# Mutating a minibinder against adenylyl-sulfate kinase

The target is a bacterial adenylyl-sulfate kinase.

Target sequence: MKHQAHVYWLTGLSDSGKSTMCNMLVNHLRDQGRSIIQLDGDEIRAVVGAVKAHTRDDRLALAMRYSKMCKMLSDQGFDVAIATISLFDEVHQWNRDNLPGYCEIFLDVPLDELRRRDTKGIYQRLERDEITNVAGVDLKVDFPKNPDIRLMYNPTMGETETFLELIRQLKELGMVQ

Starting binder sequence: MKKKKKKKKEKKKENEKNLLHIIDSLKDFGDDSKKAIKFLVKAFHKAGLIDSEVKIDFFQSVT

Computed backbone of the complex, before any changes:
């Protein structure tokens, strides 16, 4: 009988730190001897082409493909960690209905802090009219209303402290160790 | 050969079989399936679940 796999779904706006937290989580689990498949929405988009999903419907269709990929892997007993924006109520509901080991981790960072970070230059390029359809600014999103873990932005906490809090909450849920 | 090494080799072969099953499920998804397959093979290798990416590349070239 196949092990019920965990799907660690790290979501948030651009520059929320979801990829960094995902990397840290994967490294942590691998150091404990676990095999974990890592997926990243930005990397998948870079691989499948230069044409970005532009409309909300395009982004939703792409997000559903990520969810279905997670289901294929999970059904085979593989643990998955994914970092993705994919902020749609339909996607979150589908994940809960179809991924038994789903853990929704929302990195809740205010837009003002994201604009200050802007490490990818996304928000600055939007301000200069070089790009459009930035999630949470000129592209409407659905923030998770009842995530399993909500990592609230704390200006006194760096990446390490934020990760330790993630691990603490995952342990409380029985999702790690 | 140690039992531990033999058991680990058998698990990797099982992982390859499961990956091939997933790939077969993806073939019906059109042009994007080829790119998704390449990404999954790399992710499996990075996870230590399979030994090589080369075996899957030939699989794609047939379709």
């Amino acid at each position: 009988m196949k092990h019920q796999a965990h799907v660690y779904w790290l979501t948030g706006l651009s520059d929320s730190g979801k990829s960094t937290m995902c990397n840290m989580l994967v490294n942590h689990l691998r150091d404990q001897g676990r095999s974990i498949i890592q997926l990243d929405g930005d990397e998948i988009r870079a691989v499948v082409g230069a044409v970005k999903a532009h409309t909300r419907d395009d982004r939703l269709a792409l997000a559903m493909r990520y969810s279905k990929m997670c289901k294929m892997l999970s059904d085979q007993g593989f643990d998955v960690a994914i970092a993705t924006i994919s902020l749609f109520d339909e996607v979150h509901q589908w994940n809960r209905d179809n991924l038994p080991g789903y853990c929704e981790i929302f990195l809740d960072v205010p837009l003002d802090e994201l604009r200050r970070r802007d490490t990818k230059g996304i928000y600055q390029r939007l301000e200069r009219d070089e790009i459009t359809n930035v999630a949470g600014v000129d592209l409407k999103v659905d923030f998770p209303k009842n995530p399993d873990i909500r990592l609230m932005y704390n200006p006194t906490m760096g990446e390490t402290e934020t990760f330790l809090e993630l691990i603490r909450q995952l342990k409380e849920l029985g999702m790690v160790q | 050969m140690k039992k531990k090494k033999k058991k680990k080799k058998e698990k990797k072969k099982e992982n390859e079989k499961n990956l091939l099953h997933i790939i077969d499920s993806l073939k019906d998804f059109g042009d994007d399936s080829k790119k998704a397959i390449k990404f999954l093979v790399k992710a499996f290798h990075k996870a230590g679940l399979i030994d090589s990416e080369v075996k899957i590349d030939f699989f794609q070239s047939v379709t």

All structures and effects described here come from computational predictions, scored at the binding interface, and none is measured.

## Mutant 1: F39→Y

F39, in the binder's second helix, packs against target residues L39, E43, I44 and V47. Changing it to tyrosine is predicted to strengthen binding.

Y39 keeps that packing and adds hydrogen bonds to target E43 and the backbone of target D40. A ring with a polar tip plausibly suits a patch where hydrophobic and polar groups meet. This mutant becomes the working design.

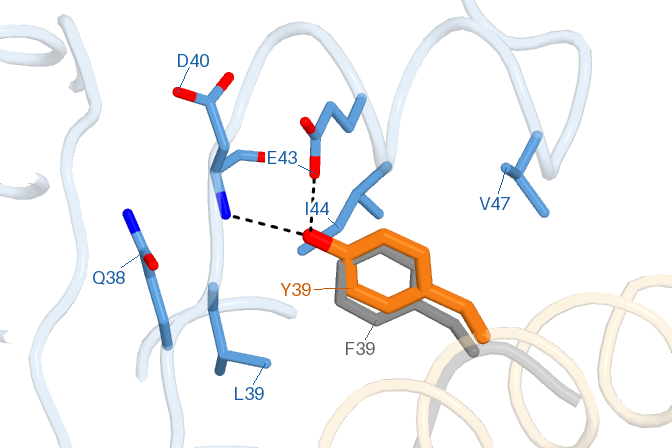
F39→Y, with the old side chain in gray, the new one in orange, and target residues including L39, D40, E43, I44 and V47 in blue. Each close-up shows one of several predicted models, with close polar atoms joined by dashes; the text goes by what most predictions agree on, which may be fewer bonds.

## Mutant 2: F29→W

In the binder's first helix, F29 lies against target R65 and M69. The tryptophan mutant is superior by the score.

W29 holds both contacts and also reaches target I44 and V48. Its larger ring probably covers more of the hydrophobic surface between these two target helices. The working design takes up W29.

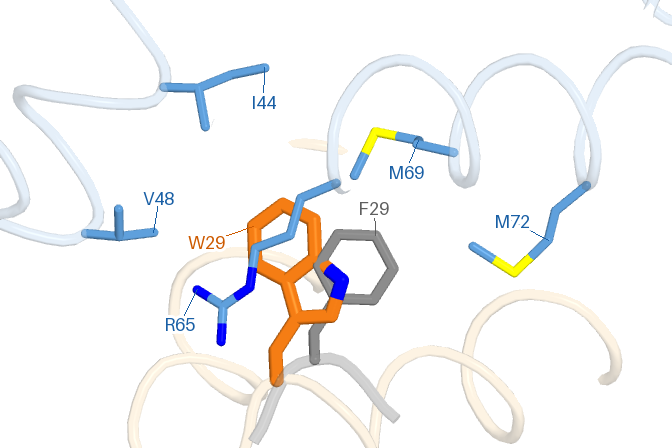
F29→W with target I44, V48, R65, M69 and M72.

## Mutant 3: N18→K and K35→P

Binder N18, in the first helix, touches target Q76 and F78, while binder K35, in the second, touches target V47. Together the mutations are predicted to strengthen binding.

K18 keeps its packing and gains a hydrogen bond to the backbone of target Q76. P35 still meets target V47, and W29 loses contact with target I44. Lysine's long reach may explain the gain, but proline's share cannot be separated out. Both mutations are carried forward.

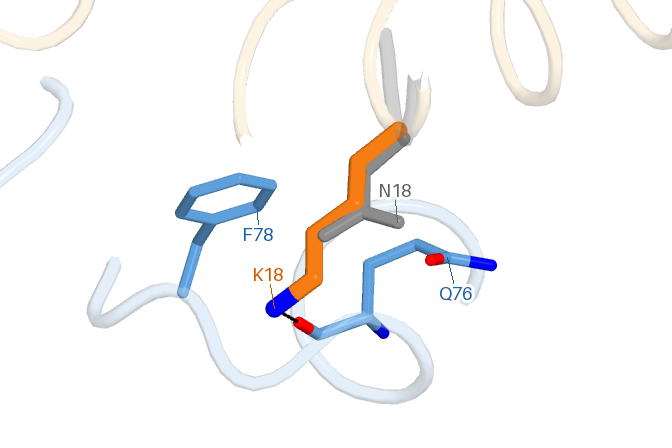
N18→K beside target Q76 and F78.

## Mutant 4: P35→L and A47→V

Both positions are in the binder's second helix, with P35 against target V47 and A47 against target I37. This pair is predicted to weaken binding greatly.

L35 still touches target V47, but the new valine contacts target R30 instead of I37. Binder H21 and L40 gain packing with target Q76 and M69, respectively. A branched valine may fit poorly where alanine sat, although neither mutation is tested alone. Both are discarded.

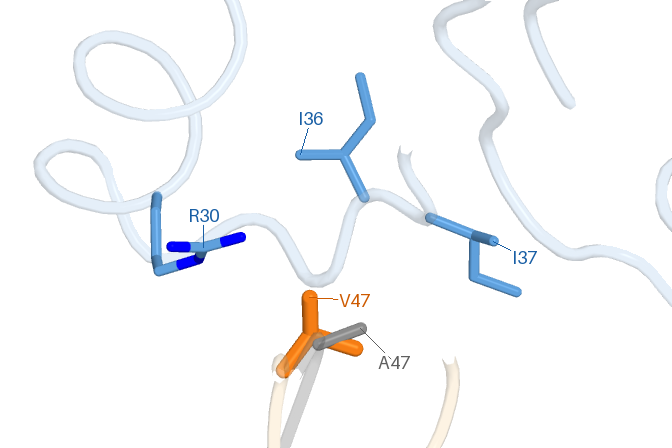
A47→V with target R30, I36 and I37.

## Mutant 5: F44→Y

F44, in the binder's second helix, rests on a hydrophobic cluster of target I37, L73 and F78. By the score, tyrosine here is inferior.

Y44 has the same neighbours, but its hydroxyl finds no hydrogen bond on the target. Binder P35 gains target V48, while I22 loses target F78, and S25 and L26 lose target M72. The hydroxyl probably sits badly among nonpolar groups and disturbs the first helix. The same substitution can thus have opposite effects in different surroundings. F44 stays.

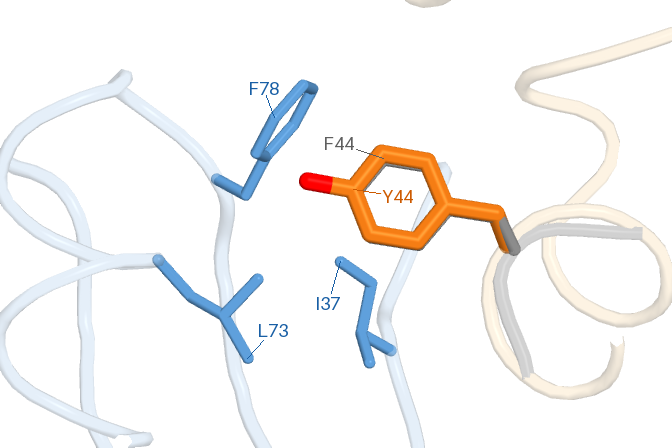
F44→Y among target I37, L73 and F78.

## Mutant 6: S25→Q and D51→S

Binder S25, in the first helix, touches target M72, and binder D51 lies in a loop without lasting target contact. The double mutant is superior by the score.

Q25 also packs against target M72, and S51 stays clear of the target. Glutamine may cover the methionine better and favors a helix more than serine does, but the contacts reveal neither the cause nor which mutation matters. Both enter the working design.

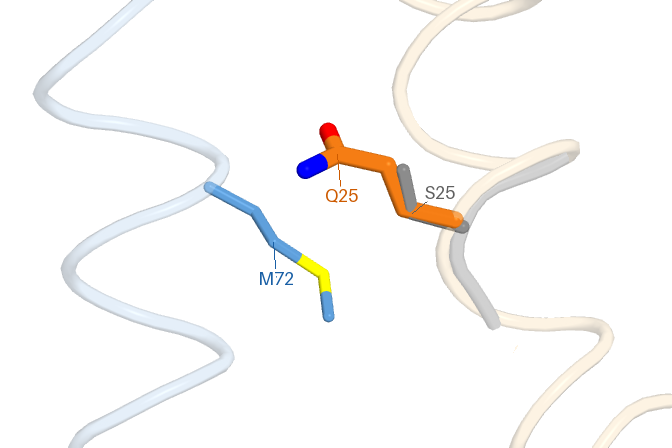
S25→Q next to target M72.

## Mutant 7: L49→E

L49 sits in the loop after the binder's second helix, against target S35, I37 and F78. Glutamate in its place is predicted to weaken binding.

E49 hydrogen-bonds to target S35 and still touches F78, but loses I37. Binder P35 picks up packing with target V47. The new hydrogen bond apparently does not repay the loss of hydrophobic packing and the cost of placing a charge there. The working design keeps L49.

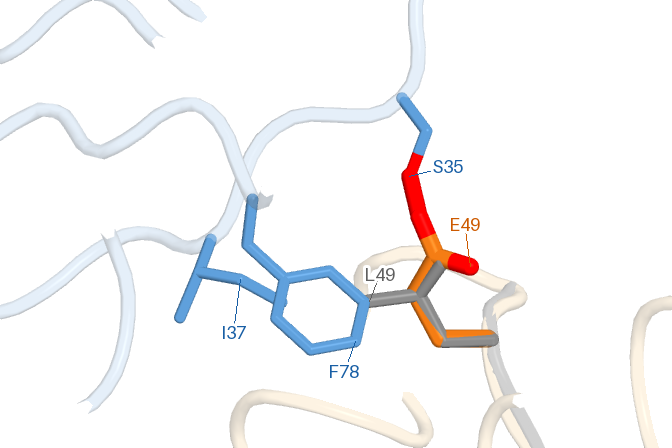
L49→E with target S35, I37 and F78.

## Mutant 8: E10→K and L49→E

The same loop mutation, which removes leucine from target S35, I37 and F78, is paired with a charge reversal at binder E10, a first-helix residue off the interface. The combination is inferior by the score.

K10 makes no stable target contact, and E49 again bonds to target S35 while losing I37. Since L49→E alone gives a similar result, it is the likely cause. Neither mutation is kept.

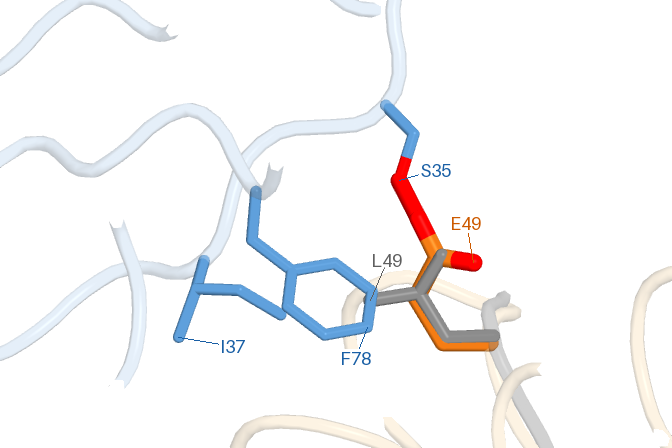
The L49→E mutation of this pair, near target S35, I37 and F78.

## Mutant 9: K5→E and H21→K

In the binder's first helix, K5 has no lasting contact with the target, and H21 only grazes target Q76. Predicted binding is essentially unchanged.

E5 remains off the interface, and K21 brushes target Q76 as lightly as histidine does. Both positions seem too peripheral for these changes to matter, and the working design stays as it is.

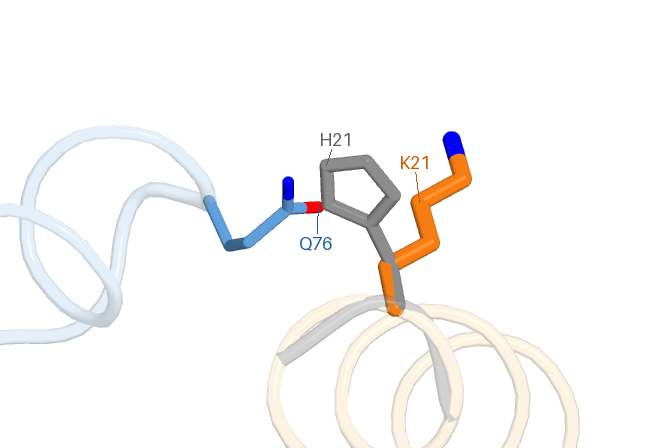
H21→K near target Q76.

## Mutant 10: K18→T and L49→G

Binder K18 packs against target Q76 and F78 and hydrogen-bonds to the Q76 backbone. Binder L49 covers target S35, I37 and F78. With both shortened, the mutant is far inferior by the score.

T18 retains the packing but not the hydrogen bond, and G49 loses its hold on the target altogether. Binder I22, L40 and A47 lose target F78, L73 and I37, respectively, although L40 gains target M69. Packing around the hydrophobic cluster seems to loosen broadly, but the loss cannot be divided between the mutations. Both are dropped.

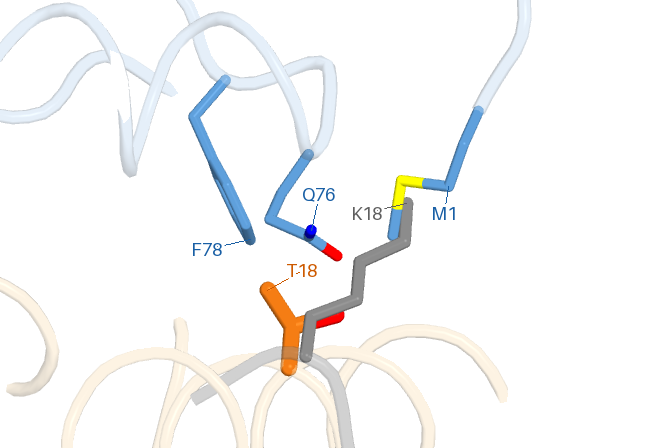
K18→T with target M1, Q76 and F78.

## Mutant 11: H21→K

Here binder H21, in light contact with target Q76, is mutated alone. The mutant is about level with the working design by the score.

K21 is just as marginal a contact, which suggests that the earlier K5→E and H21→K pair hides no large opposing effects. H21 is retained.

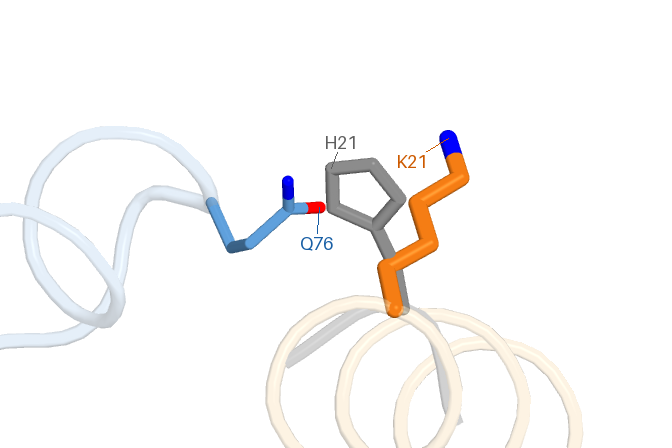
The single mutation H21→K beside target Q76.

## Mutant 12: K12→H

K12 lies in the binder's first helix and has no stable target partner. Histidine leaves predicted binding much as it is.

H12 does not engage the target either. Binder P35 gains packing with target V47, but that contact comes and goes among mutants without tracking the outcome. The mutation is not adopted.

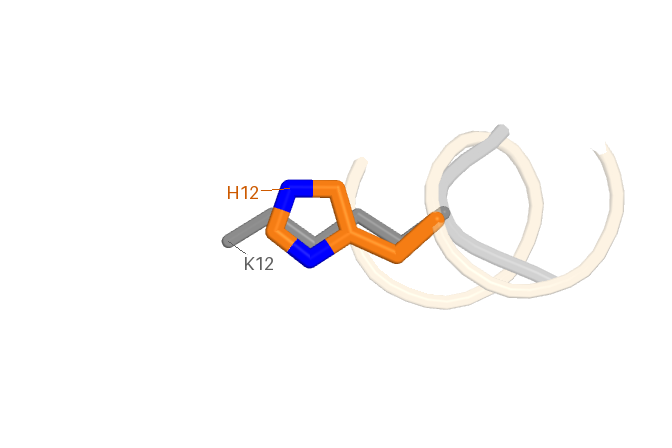
K12→H, with no target residue close enough to be drawn.

## Mutant 13: K8→L

Binder K8 is another first-helix residue away from the interface. By the score, leucine makes no real difference.

L8 finds no target partner, although binder P35 again meets target V47. A hydrophobic side chain presumably needs a surface to bury against before it can help. K8 remains.

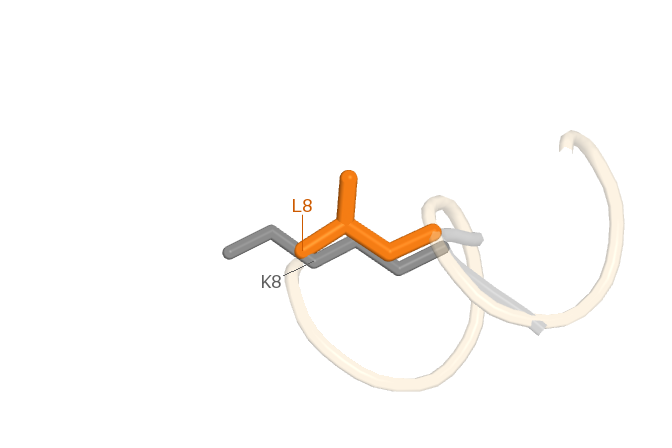
K8→L, with no target residue near enough to show.

## Mutant 14: K3→S and H21→K

Binder K3, at the start of the first helix, makes no lasting target contact, while binder H21 skims target Q76. The pair is predicted to leave binding about the same.

S3 stays off the target and K21 only skims it, so the interface has little to gain or lose. Neither is carried forward.

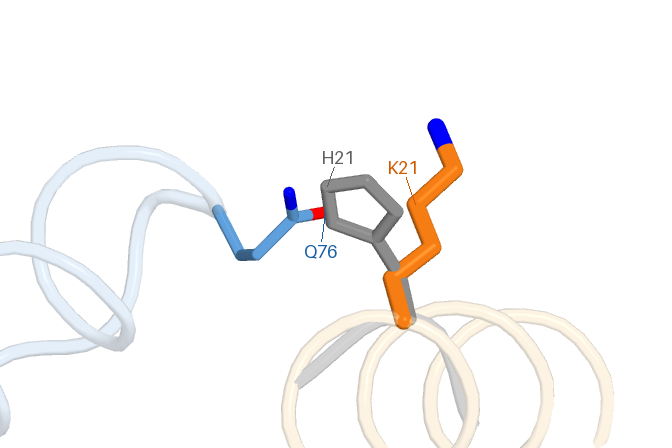
The H21→K mutation of this pair, near target Q76.

## Mutant 15: K2→S

K2, in the binder's N-terminal loop, holds no target residue. The serine mutant is comparable to the working design by the score.

S2 makes no stable contact either, further suggesting that individual charges near this terminus matter little to the interface. K2 stays.

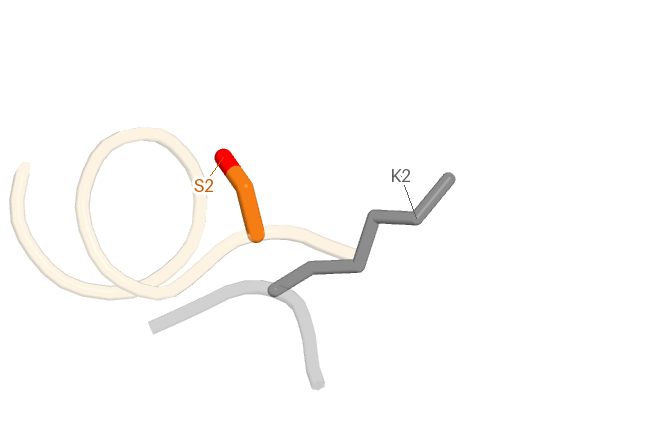
K2→S, with no target residue within drawing range.

## Mutant 16: Y39→V

Binder Y39 packs against target L39, E43, I44 and V47, with hydrogen bonds to target E43 and the D40 backbone. Valine produces little change in predicted binding.

V39 loses both hydrogen bonds and only grazes target L39, I44 and V47. Elsewhere, binder D32 gains a hydrogen bond to the backbone of target G49, P35 meets target V47, and L40 meets target M69, while I22 loses target F78. These shifts may compensate, but the contacts do not clearly explain the result. Tyrosine outperforms phenylalanine in the starting design, yet it is evidently not essential. The working design keeps it.

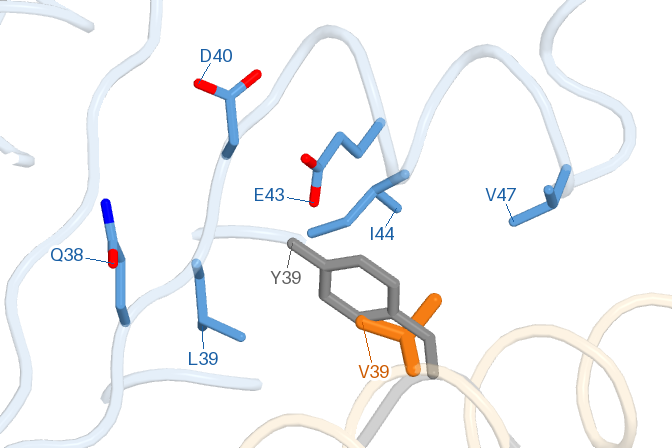
Y39→V with target L39, D40, E43, I44 and V47.

## Mutant 17: W29→F and P35→K

These mutations restore two starting residues. Binder W29 lies against target R65 and M69, and binder P35 lightly touches target V47 and V48. The double reversion is predicted to weaken binding.

F29 keeps both partners and adds a hydrogen bond from its backbone to target R65, and K35 packs against target V47 and V48. However, binder D32 loses its salt bridge with target R65. That loss and the smaller ring are plausible causes. The result agrees with the gain from F29→W alone, though K35 may contribute. W29 and P35 stay.

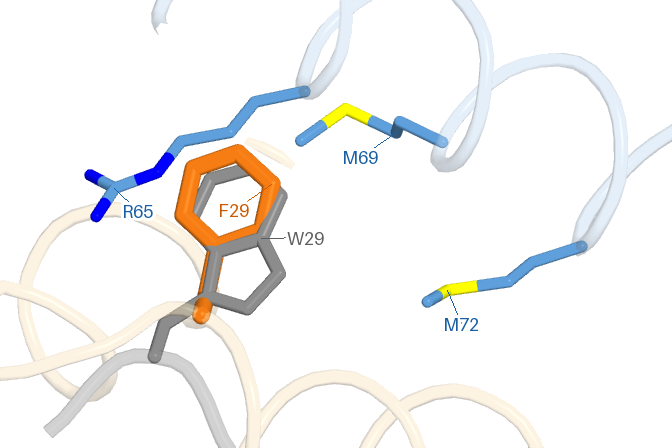
W29→F with target R65, M69 and M72.

## Mutant 18: L40→R and F44→L

In the binder's second helix, L40 touches target L73, and F44 rests on target I37, L73 and F78. Mutating both is predicted to weaken binding severely.

The mutant cannot be placed on the target with confidence, so its new contacts are unknown. Putting a charge into hydrophobic packing while removing an aromatic ring probably disrupts the heart of the interface, though either mutation could dominate. Both are rejected.

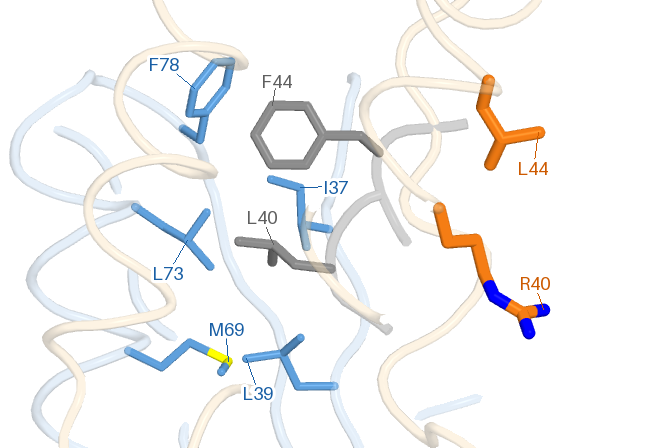
L40→R and F44→L, with the mutant laid onto the earlier design's pose beside target I37, L39, M69, L73 and F78.

## Mutant 19: L26→Y and K46→Y

Binder L26, in the first helix, packs against target M72, and binder K46, in the second, just brushes target R30. The two tyrosines make a mutant that is inferior by the score.

Y26 keeps target M72, adds M69 and hydrogen-bonds to R65, while Y46 still only brushes target R30. Binder W29 gains target M72, and L40 gains target M69. These added contacts do not explain the decline. Crowding at position 26 is possible, but Y46 cannot be excluded. Neither mutation is kept.

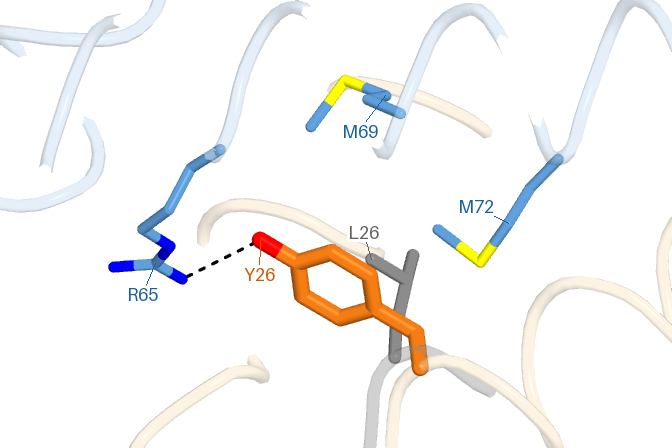
L26→Y with target R65, M69 and M72.

## The resulting design

The best design overall is mutant 6, which carries N18→K, S25→Q, F29→W, K35→P, F39→Y and D51→S. It is far superior to the starting binder by the score, and its interface is predicted with confidence.

Final binder sequence: MKKKKKKKKEKKKENEKKLLHIIDQLKDWGDDSKPAIKYLVKAFHKAGLISSEVKIDFFQSVT

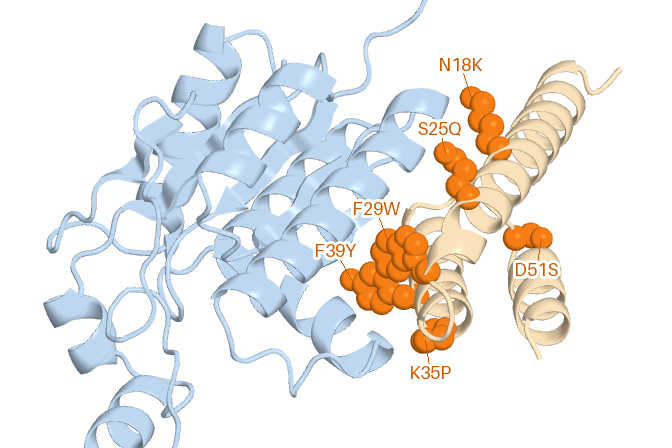
The whole final complex, with the target in pale blue, the binder in pale orange, and side chains that differ from the start as orange spheres.

## What this target wants from a binder

The predictions favor nonpolar side chains over target I37, M72, L73 and F78. Binder I22, L26, L40, F44 and L49 supply this cover, with a small A47 beside target I37. The clearest evidence is for phenylalanine over tyrosine at binder position 44 and leucine over glutamate at 49.

Around that core, they favor tryptophan at binder position 29 against target R65 and M69, with binder D32 forming a salt bridge to R65. Tyrosine suits binder position 39, where it can bond to target D40 and E43, although valine does about as well. Binder K18, which reaches the backbone of target Q76, and Q25, which lies on target M72, are favored only as members of pairs, with P35 and S51 respectively.

The predictions argue against putting hydroxyls or charges into the hydrophobic cluster, or stripping away the side chains that cover it. Added bulk at binder positions 26 and 47 is also suspect, though tested only in pairs. The mutations tried at binder position 21 and near the N-terminus offer little, and extra contacts alone are no guarantee of stronger predicted binding.